A single tryptophan, the only one in the target, is the landmark of this binding site. It belongs to FliS, a flagellar protein from Planctomycetota; FliS proteins are best known as chaperones for flagellin. The site around it is built mostly from helices, with leucines, isoleucines and methionines broken up by charged and polar side chains.

Target (FliS): MNQTGQNPYLRTKILTASPHELRLLLFDGAIRFCNQAKKAIDEKDFDTSYHSIMKAEKIILELSSSLNHDVNPDVTEKMVALYNYMYRRLIDANMSRDLETIDEVIKLLQYERETWQMLVNKVQSGAKPAAAPKQAMGGYGQMTSAQQTAISSYSHSA

The binder was an 85-residue, four-helix minibinder.

Starting binder: DDIALIAERLRGSPDSVVTKFALIFSLIKVLVKLGFDKKVARRRIPRFRAFYDRNEDELKAQLGDALVEEFRRRFDEFEAELDRR

Predicted structure:
């Protein structure tokens, strides 16, 4: 499914989100596309898998390009190297259709996401953090809120 | 399209001591938890603690004492995990 960003509610959320929320949206999107790619590989829908992986790659490049070297150039360089590693792993997975390689990238993204989730939980609410996994892994049920559903396509800047 | 908007907003955001703290913490967490480049993680521990010591008051002012202490506790767990190896 192509999400072109024509949803005015979602666009308003993006325009008002904090930097920490923006990073969460990127991490959630990348993880969702990686999971979509895994499902597509299992179903032998290789066109969907290829495009899902490409969308995850684009998000990772945007995460990398969003880092400000002025804040801490040493840490920023290491984070860029980590994102480059994830990007290369996804290229490899797209060629080999290797689910374990995709899982490696998901795990790395989840660990980073957790840090930003801690910041968002403190700043933004009494709303609970994800207390349980979203049913995205198994459900076709409608998500409770479009603003919490993974946010969609990214440009690729390789 | 939404991704491009998100990325543009993020690039336009000023970096802060909180963002730098979170990036350092996140890097060390990934290196420790996945066994990924543990030598680099061990060398970064003193730099993270120095950054924390220099900025503790500002971090607590922006995030509150409870959250900063939770980050510290989790960081101590990372260090202990490295020491077990």
């Amino acid at each position: 499914m192509n999400q072109t960003g024509q949803n005015p509610y979602l666009r308003t959320k993006i325009l008002t989100a904090s930097p920490h929320e923006l990073r969460l949206l990127l991490f959630d999107g990348a993880i969702r596309f990686c999971n979509q790619a895994k499902k597509a590989i299992d179903e032998k829908d290789f066109d969907t898998s290829y495009h899902s992986i490409m969308k995850a790659e684009k998000i990772i490049l945007e995460l990398s390009s969003s880092l400000n070297h002025d804040v801490n150039p040493d840490v920023t360089e290491k984070m860029v190297a980590l994102y480059n590693y994830m990007y290369r792993r996804l290229i490899d997975a797209n060629m080999s259709r290797d689910l374990e390689t995709i899982d490696e990238v998901i795990k790395l993204l989840q660990y980073e996401r957790e840090t930003w989730q801690m910041l968002v939980n403190k700043v933004q609410s009494g709303a609970k953090p994800a207390a349980a996994p979203k049913q995205a892994m198994g459900g076709y049920g409608q998500m409770t809120s479009a603003q919490q559903t993974a946010i969609s396509s990214y440009s690729h800047s390789a | 399209d939404d991704i491009a908007l998100i990325a543009e907003r993020l690039r336009g955001s000023p970096d802060s001591v909180v963002t730098k703290f979170a990036l350092i913490f996140s890097l060390i967490k990934v290196l420790v938890k996945l066994g990924f480049d543990k030598k680099v993680a061990r060398r970064r521990i003193p730099r993270f603690r120095a950054f924390y010591d220099r900025n503790e008051d500002e971090l607590k002012a922006q995030l509150g004492d409870a959250l900063v202490e939770e980050f510290r506790r989790r960081f101590d767990e990372f260090e202990a995990e490295l020491d077990r190896r």

The tryptophan is W116. In the starting model, the binder's L23 and A22 lay against it from helix 2. Helix 1 covered the target's I14, L22, L25 and L26, and helix 4 reached M118 and L119. Everything reported here, structures and outcomes alike, came from a model's predictions and not from an experiment. Each trial altered the incumbent, the best design so far, which at first was the starting binder.

## Trial 1: S13I+V18I

S13 sat in the loop after helix 1 and packed against the target's P19. V18, early in helix 2, packed against L119. Both replacements added hydrophobic bulk.

The interaction between FliS and the S13I+V18I variant was predicted to suffer badly, so the incumbent stayed. Neither new side chain could be placed reliably, so the contacts offered no explanation. Crowding by at least one of the larger side chains was a reasonable inference, but the pair could not be separated.

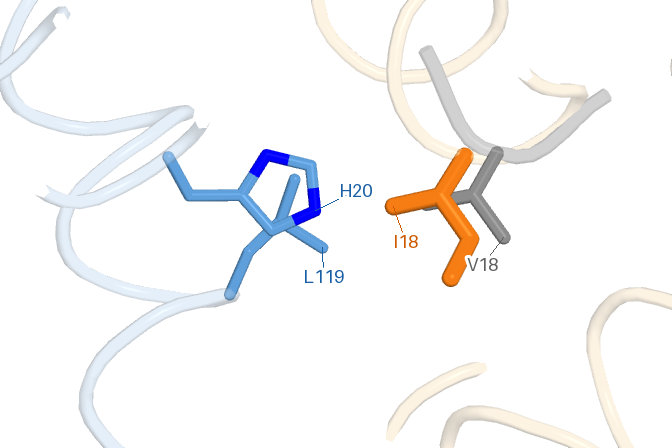
V18I in the binder, with the old side chain in gray, the new one in orange and the target's H20 and L119 in blue, the variant being laid onto the earlier design's pose. These views use one predicted model apiece and draw its polar contacts as dashes; the text counts only contacts that most of the models share.

## Trial 2: A66E

A66 was in helix 4 and had no lasting contact with the target. The replacement introduced a negative charge and a longer side chain.

Predicted binding verdict, A66E in the binder: steady. The incumbent was kept. E66 made no lasting contact with the target either, which probably explains why even a change of charge mattered so little here.

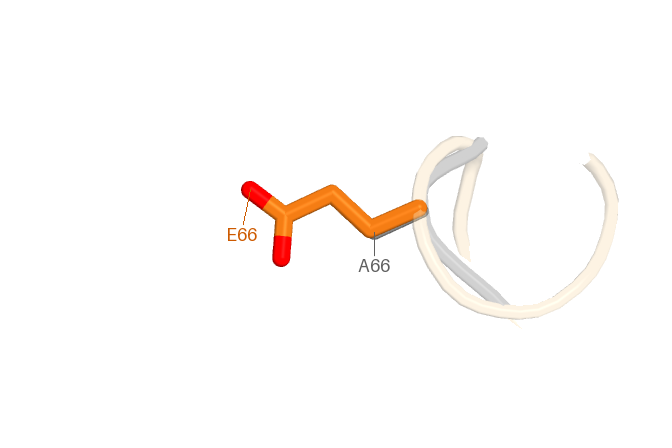
A66E in helix 4 of the binder, where no target residue lies close enough to be drawn.

## Trial 3: L5M+I6L

These neighbors sat in helix 1. L5 packed against the target's R11, I14 and L15, while I6 packed against I14, L22, L25 and L26. Both replacements remained hydrophobic.

Measured against the incumbent, the L5M+I6L set was predicted to underperform, and it was dropped. The model gave no dependable placement for M5 or L6. Since greasy side chains replaced greasy ones, the inference was that shape mattered here as well as polarity, though which replacement did the harm stayed unknown.

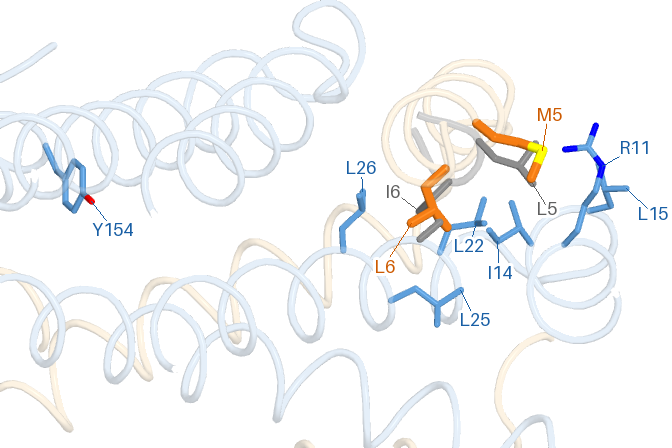
L5M and I6L beside the target's R11, I14, L15, L22, L25 and L26.

## Trial 4: I3R+L23Q

I3, near the start of helix 1, packed against the target's I59. L23, in helix 2, packed against L67 and W116. One replacement brought in a positive charge, the other a polar amide.

The interaction between FliS and the I3R+L23Q variant was predicted to suffer, and the incumbent held. Again the new side chains had no trustworthy position. Both original residues had met hydrophobic partners, so the added polarity was a likely cause, but the result could not be assigned to either replacement.

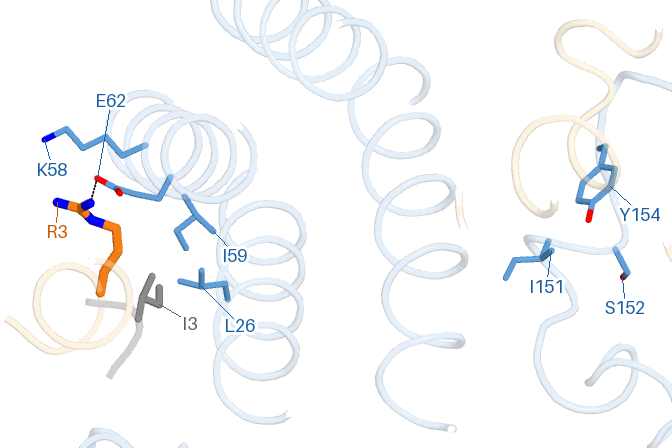
I3R near the target's L26, K58, I59 and E62.

## Trial 5: L23N

This trial changed position 23 alone. L23 still packed against the target's L67 and W116 in the incumbent, and asparagine was both shorter and polar.

Computed binding verdict, L23N in the binder: worsened. The replacement was not kept. N23 made only weak contact with L67, M79 and W116, and the binder's E70 lost its packing against M118. The likely reason was that a short amide covered this nonpolar patch less well than leucine.

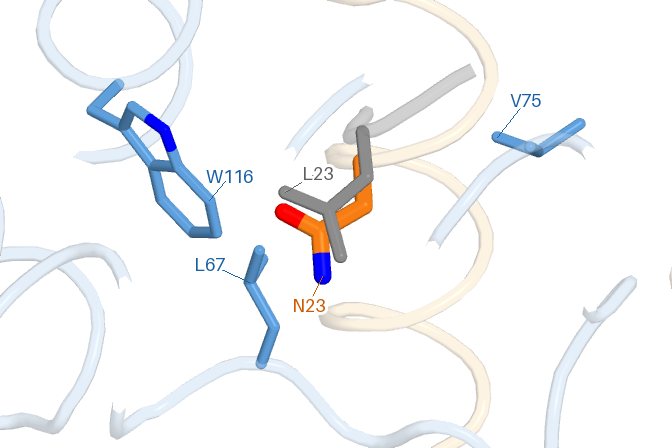
L23N facing the target's L67, V75 and W116.

## Trial 6: L10M+L67K

L10, in helix 1, packed against the target's P19, L22, R23 and S66. L67, in helix 4, packed against M118, L119 and K122. The first replacement kept a hydrophobic side chain; the second introduced a positive charge.

Set beside the incumbent, L10M+L67K was predicted to underperform, so neither replacement was carried forward. Neither new side chain was placed with confidence. A lysine at 67 would have brought positive charge toward the target's K122, which made repulsion a plausible cause, though L10M could not be cleared.

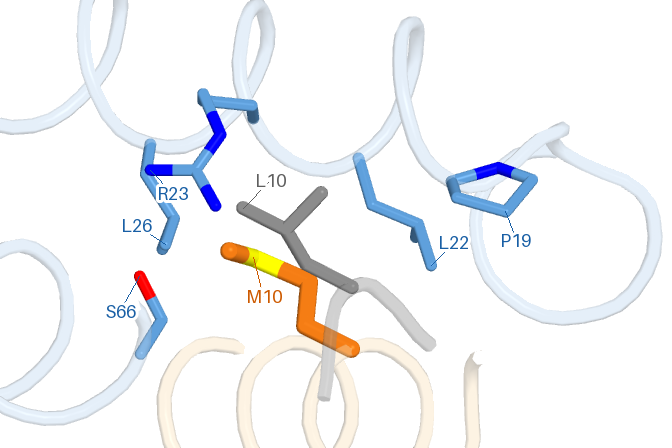
L10M beside the target's P19, L22, R23, L26 and S66.

## Trial 7: K20T+A22G+K29Q

All three positions lay in helix 2. K20 packed against the target's V71 and N72, and A22 against W116. K29 did more: it packed against Y111, hydrogen-bonded to that residue's backbone and to T115, and formed a salt bridge with E114.

The interaction between FliS and the K20T+A22G+K29Q variant was predicted to benefit, and all three replacements entered the incumbent. T20 kept N72 but not V71, and G22 made only faint contact around W116. Q29 lost the salt bridge but kept the packing and both hydrogen bonds, as a polar, uncharged side chain can. Elsewhere, the binder's R11 gained S65 and its S26 gained E112. None of this clearly accounted for the improvement.

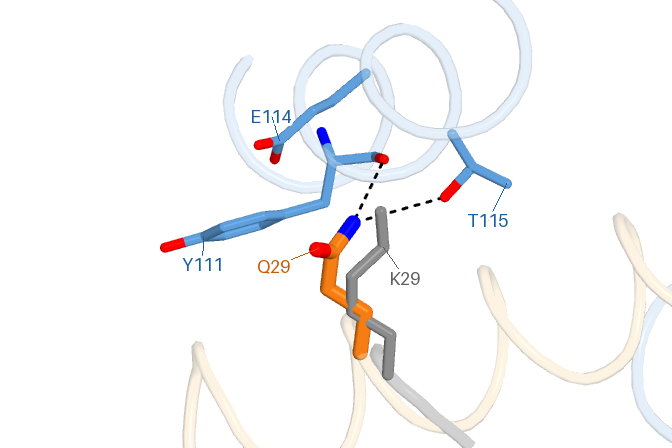
K29Q beside the target's Y111, E114 and T115.

## Trial 8: I24Q

I24, in helix 2, packed against the target's V75. The replacement exchanged a branched hydrophobic side chain for a longer polar one.

Modelled binding verdict, I24Q in the binder: improved. Q24 joined the incumbent. It still packed against V75, presumably through the carbon part of its side chain. Nearby, the binder's R44 no longer sat close to the like-charged K78, and L5 exchanged L15 for R11. The contacts showed that glutamine was tolerated better than they showed why it was preferred.

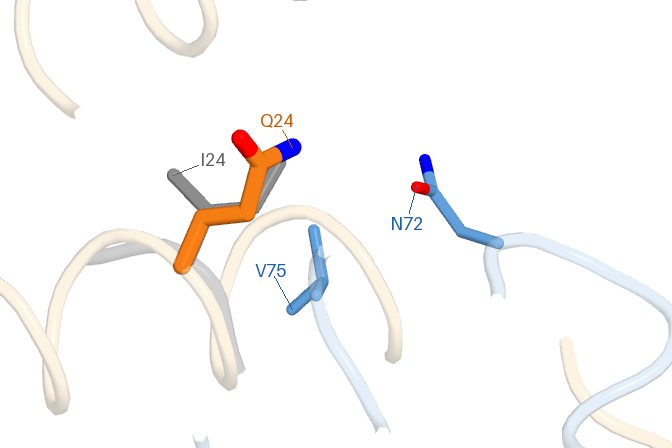
I24Q beside the target's N72 and V75.

## Trial 9: I3V+Q24T

In the incumbent, I3 packed against the target's K58 and I59, and Q24 against V75. Both replacements were smaller.

Against the incumbent, I3V+Q24T was predicted to underperform by a wide margin, and it was set aside. V3 touched I59 and E62 but lost K58, while T24 kept V75. L5 regained L15 and F71 gained T115, yet R44 returned to the neighborhood of K78. Lost side-chain bulk may have contributed, but the contacts did not explain so large a drop or divide it between the two.

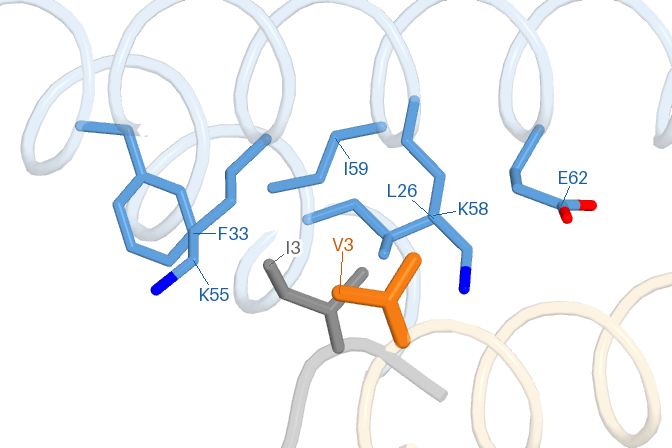
I3V among the target's L26, F33, K55, K58, I59 and E62.

## Trial 10: V18I+L34E

V18 packed against the target's H20 and L119. L34, near the end of helix 2, packed against L108, Y111 and M143. V18I was the same replacement as in the first trial, now without S13I and in a changed background.

The interaction between FliS and the V18I+L34E variant was predicted to benefit, and both replacements were carried forward. I18 kept H20 and L119. E34 lost M143 but packed against K107, L108 and Y111, formed a salt bridge with K107 and hydrogen-bonded to Y111. The new pairing of opposite charges was the most visible candidate for the gain, although V18I may have shared in it.

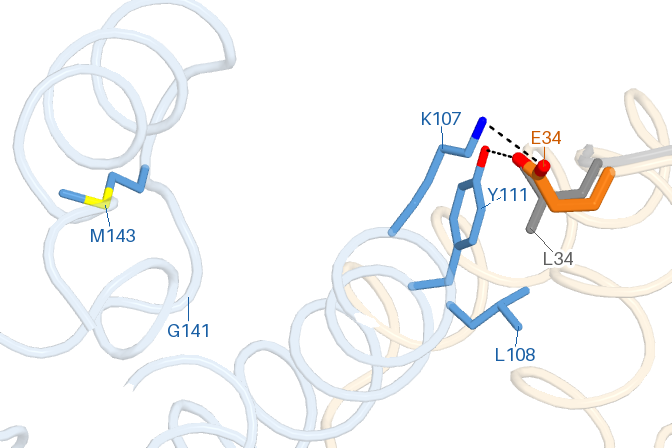
L34E facing the target's K107, L108, Y111 and M143.

## Trial 11: D15F+L23A

D15, in the loop before helix 2, hydrogen-bonded to the target's N68 and packed against N68 and V71. L23 packed against L67, M79 and W116.

Expected binding verdict, D15F+L23A in the binder: worsened. The incumbent stayed. F15 packed against L67 and V71, without the hydrogen bond, and A23 touched only M79. T19, S26 and V30 gained contacts with W116, E112 and L108, while I3 lost K58 and F21 lost L119. Alanine's small size probably left the area around W116 less well covered, but D15F could have been equally responsible.

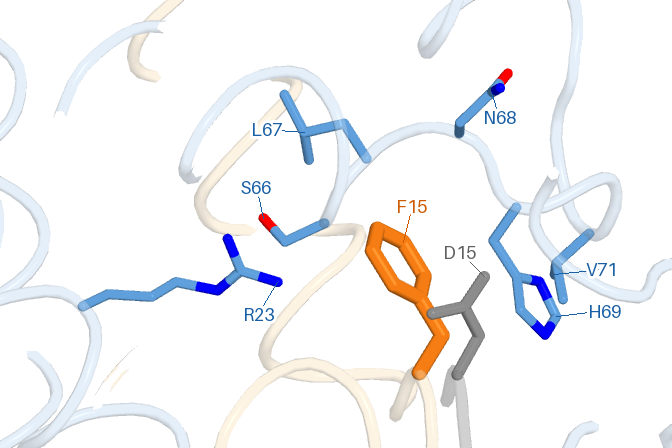
D15F near the target's R23, S66, L67, N68 and V71.

## Trial 12: D1W+I18Y

D1, at the very start of the chain, formed a salt bridge with the target's K58. I18 packed against H20 and L119. Both replacements were large and aromatic.

Relative to the incumbent, D1W+I18Y was predicted to underperform heavily, and it was discarded. W1 packed against L25 and G29 instead, and Y18 kept H20 but lost L119. D2 also lost I14, and I3 lost K58. An uncharged tryptophan could not replace the attraction between D1 and K58, which was one likely cost among several.

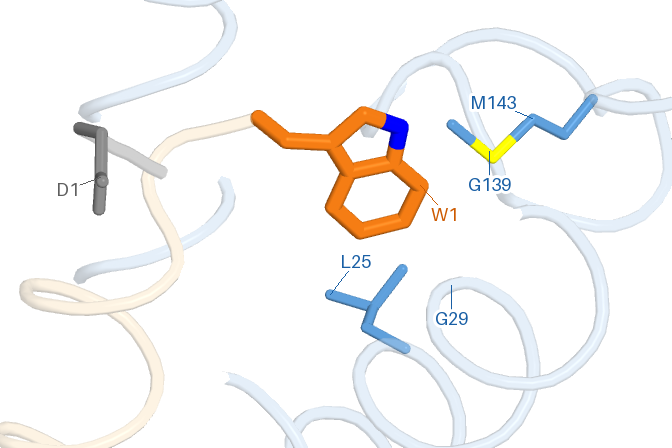
D1W near the target's L25, G29, G139 and M143, with the old binder laid onto the new pose.

## Trial 13: D2Y+R74F

D2, at the start of helix 1, packed against the target's I14. R74, in helix 4, packed against M118.

The interaction between FliS and the D2Y+R74F variant was predicted to suffer, so the incumbent remained. Y2 actually gained contacts, packing against L10, R11 and I14 and hydrogen-bonding to the backbone of N7. F74 kept no lasting contact. Losing arginine's long reach to M118 may have outweighed the gains at position 2, though the trial did not test this separately.

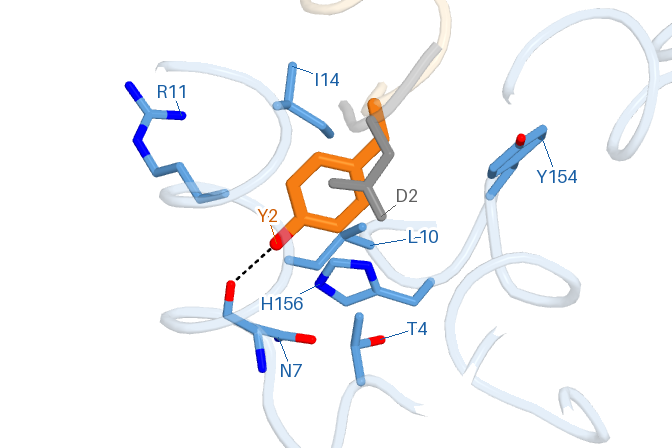
D2Y among the target's T4, N7, L10, R11 and I14.

## Trial 14: D15V+S16L

D15 still hydrogen-bonded to the target's N68 and packed against N68 and V71. Its loop neighbor S16 only grazed H20. Both replacements were hydrophobic.

Predicted binding verdict, D15V+S16L in the binder: much worsened. Neither replacement was adopted. The model could not fix either new side chain in place. Valine has no polar group with which to replace the aspartate's hydrogen bond, a probable part of the loss, but S16L may also have contributed.

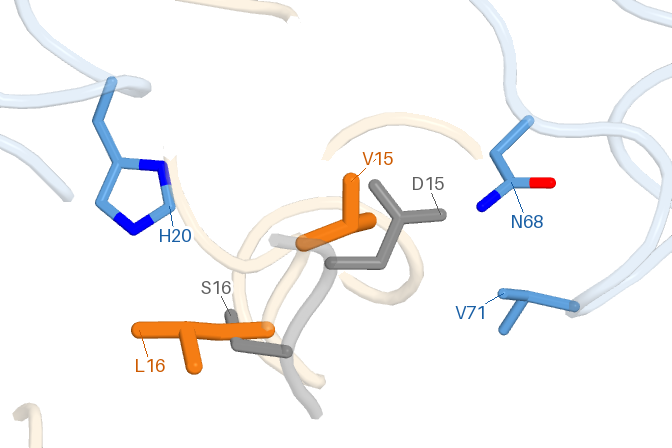
D15V and S16L near the target's H20, N68 and V71, with the variant laid onto the earlier design's pose.

## Trial 15: L5G+L10I

Both positions were in helix 1. L5 packed against the target's I14 and L15, and L10 against P19, L22, R23 and S66.

Compared with the incumbent, L5G+L10I was predicted to underperform, and it went no further. G5 made no lasting contact, while I10 kept everything except P19. R11 gained a hydrogen bond to the backbone of S65, but D2, I3 and I6 lost I14, K58 and L25 respectively. Glycine has no side chain to pack with, so L5G was the likelier weak point, though not a proven one.

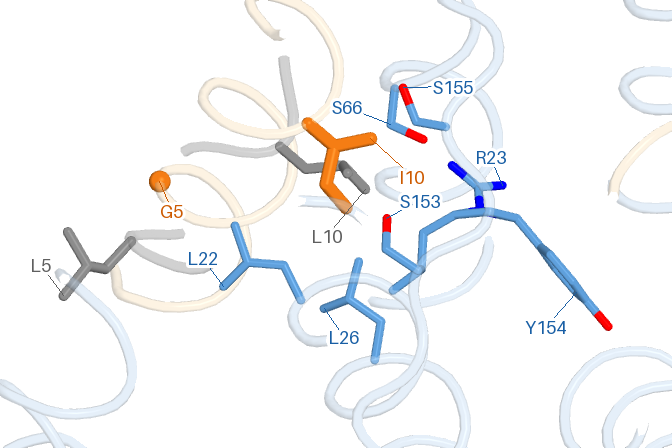
L5G and L10I near the target's L22, R23, L26 and S66.

## Trial 16: R11Q+F21W+F25M

R11, in helix 1, formed a salt bridge with the target's E62, hydrogen-bonded to S65 and packed against S66. In helix 2, F21 packed against L119 and F25 against T115.

The interaction between FliS and the R11Q+F21W+F25M variant was predicted to suffer severely, and the incumbent stood. Q11 made only slight contact with E62 and S65, W21 made no steady contact, and M25 kept T115. Q29 gained hydrogen bonds to E114 and T115, while S26 lost T115 and L67 lost M118. Neutral glutamine could not form arginine's salt bridge, a likely share of a loss that three replacements had in common.

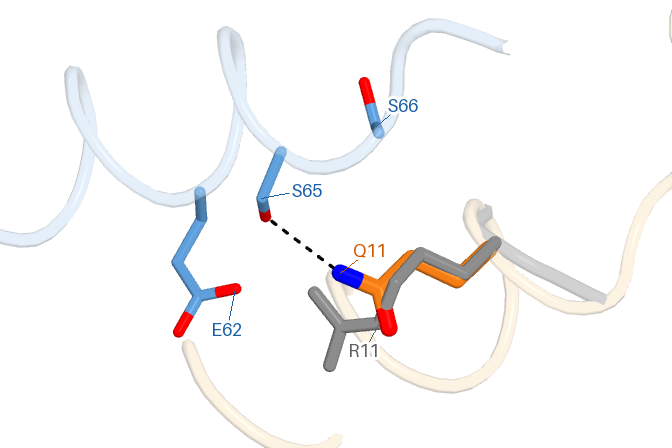
R11Q facing the target's E62, S65 and S66.

## Trial 17: V30I+R44M

V30, in helix 2, packed against the target's L82 and Y111. R44, in helix 3, formed a salt bridge with D74.

Computed binding verdict, V30I+R44M in the binder: improved. Both replacements were carried forward. I30 kept L82 and Y111, and M44 gave up the salt bridge to pack against V75 and K78. T20 lost a hydrogen bond to N72. The binder's R47 still paired with D74, which may have made R44's charge expendable, but the trial did not separate the two replacements.

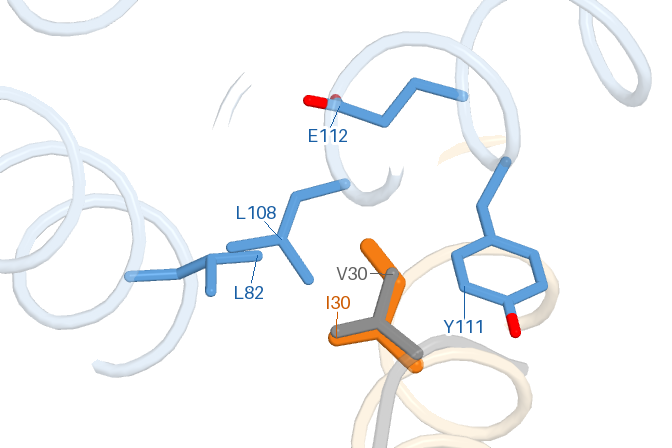
V30I beside the target's L82, L108, Y111 and E112.

This last variant was the overall best, and it was predicted to be far better than the starting binder.

Final binder: DDIALIAERLRGSPDSVITTFGLQFSLIQILVKEGFDKKVARRMIPRFRAFYDRNEDELKAQLGDALVEEFRRRFDEFEAELDRR

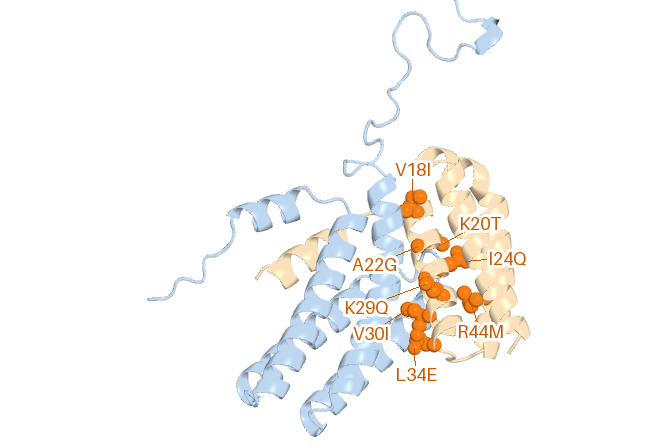
The whole final complex, with the target in pale blue, the binder in pale orange and the side chains that differ from the start as orange spheres.

## What this target wants from a binder

The predictions favored a hydrophobic face on helix 1, with I3, L5, I6 and L10 set against the target's I14, L22, L25, L26 and I59. Every replacement tried there came out worse, even conservative ones, but always in company, so no single position was proven. R11 appeared to want a positive charge opposite E62, with the same caution.

On helix 2, leucine at 23 was the best-supported choice. Asparagine failed there alone, and glutamine and alanine failed in pairs, so small or polar side chains were best avoided beside L67 and W116. Position 24 was different: glutamine alone was favored over isoleucine against V75. Isoleucine at 18 and 30 and glutamate at 34, opposite K107, all arrived in favored pairs.

In the loop, an aspartate at 15 near N68 was favored over phenylalanine or valine, both tested with partners. On helix 4, a hydrophobic residue at 67 suited M118, and a lysine there, near K122, looked risky. Charge at position 66, away from the target, hardly mattered.

The broad advice the predictions favored was to fill the greasy patches with well-fitted hydrophobic side chains, to place charges opposite their partners, and to test replacements singly wherever the cause needs to be known.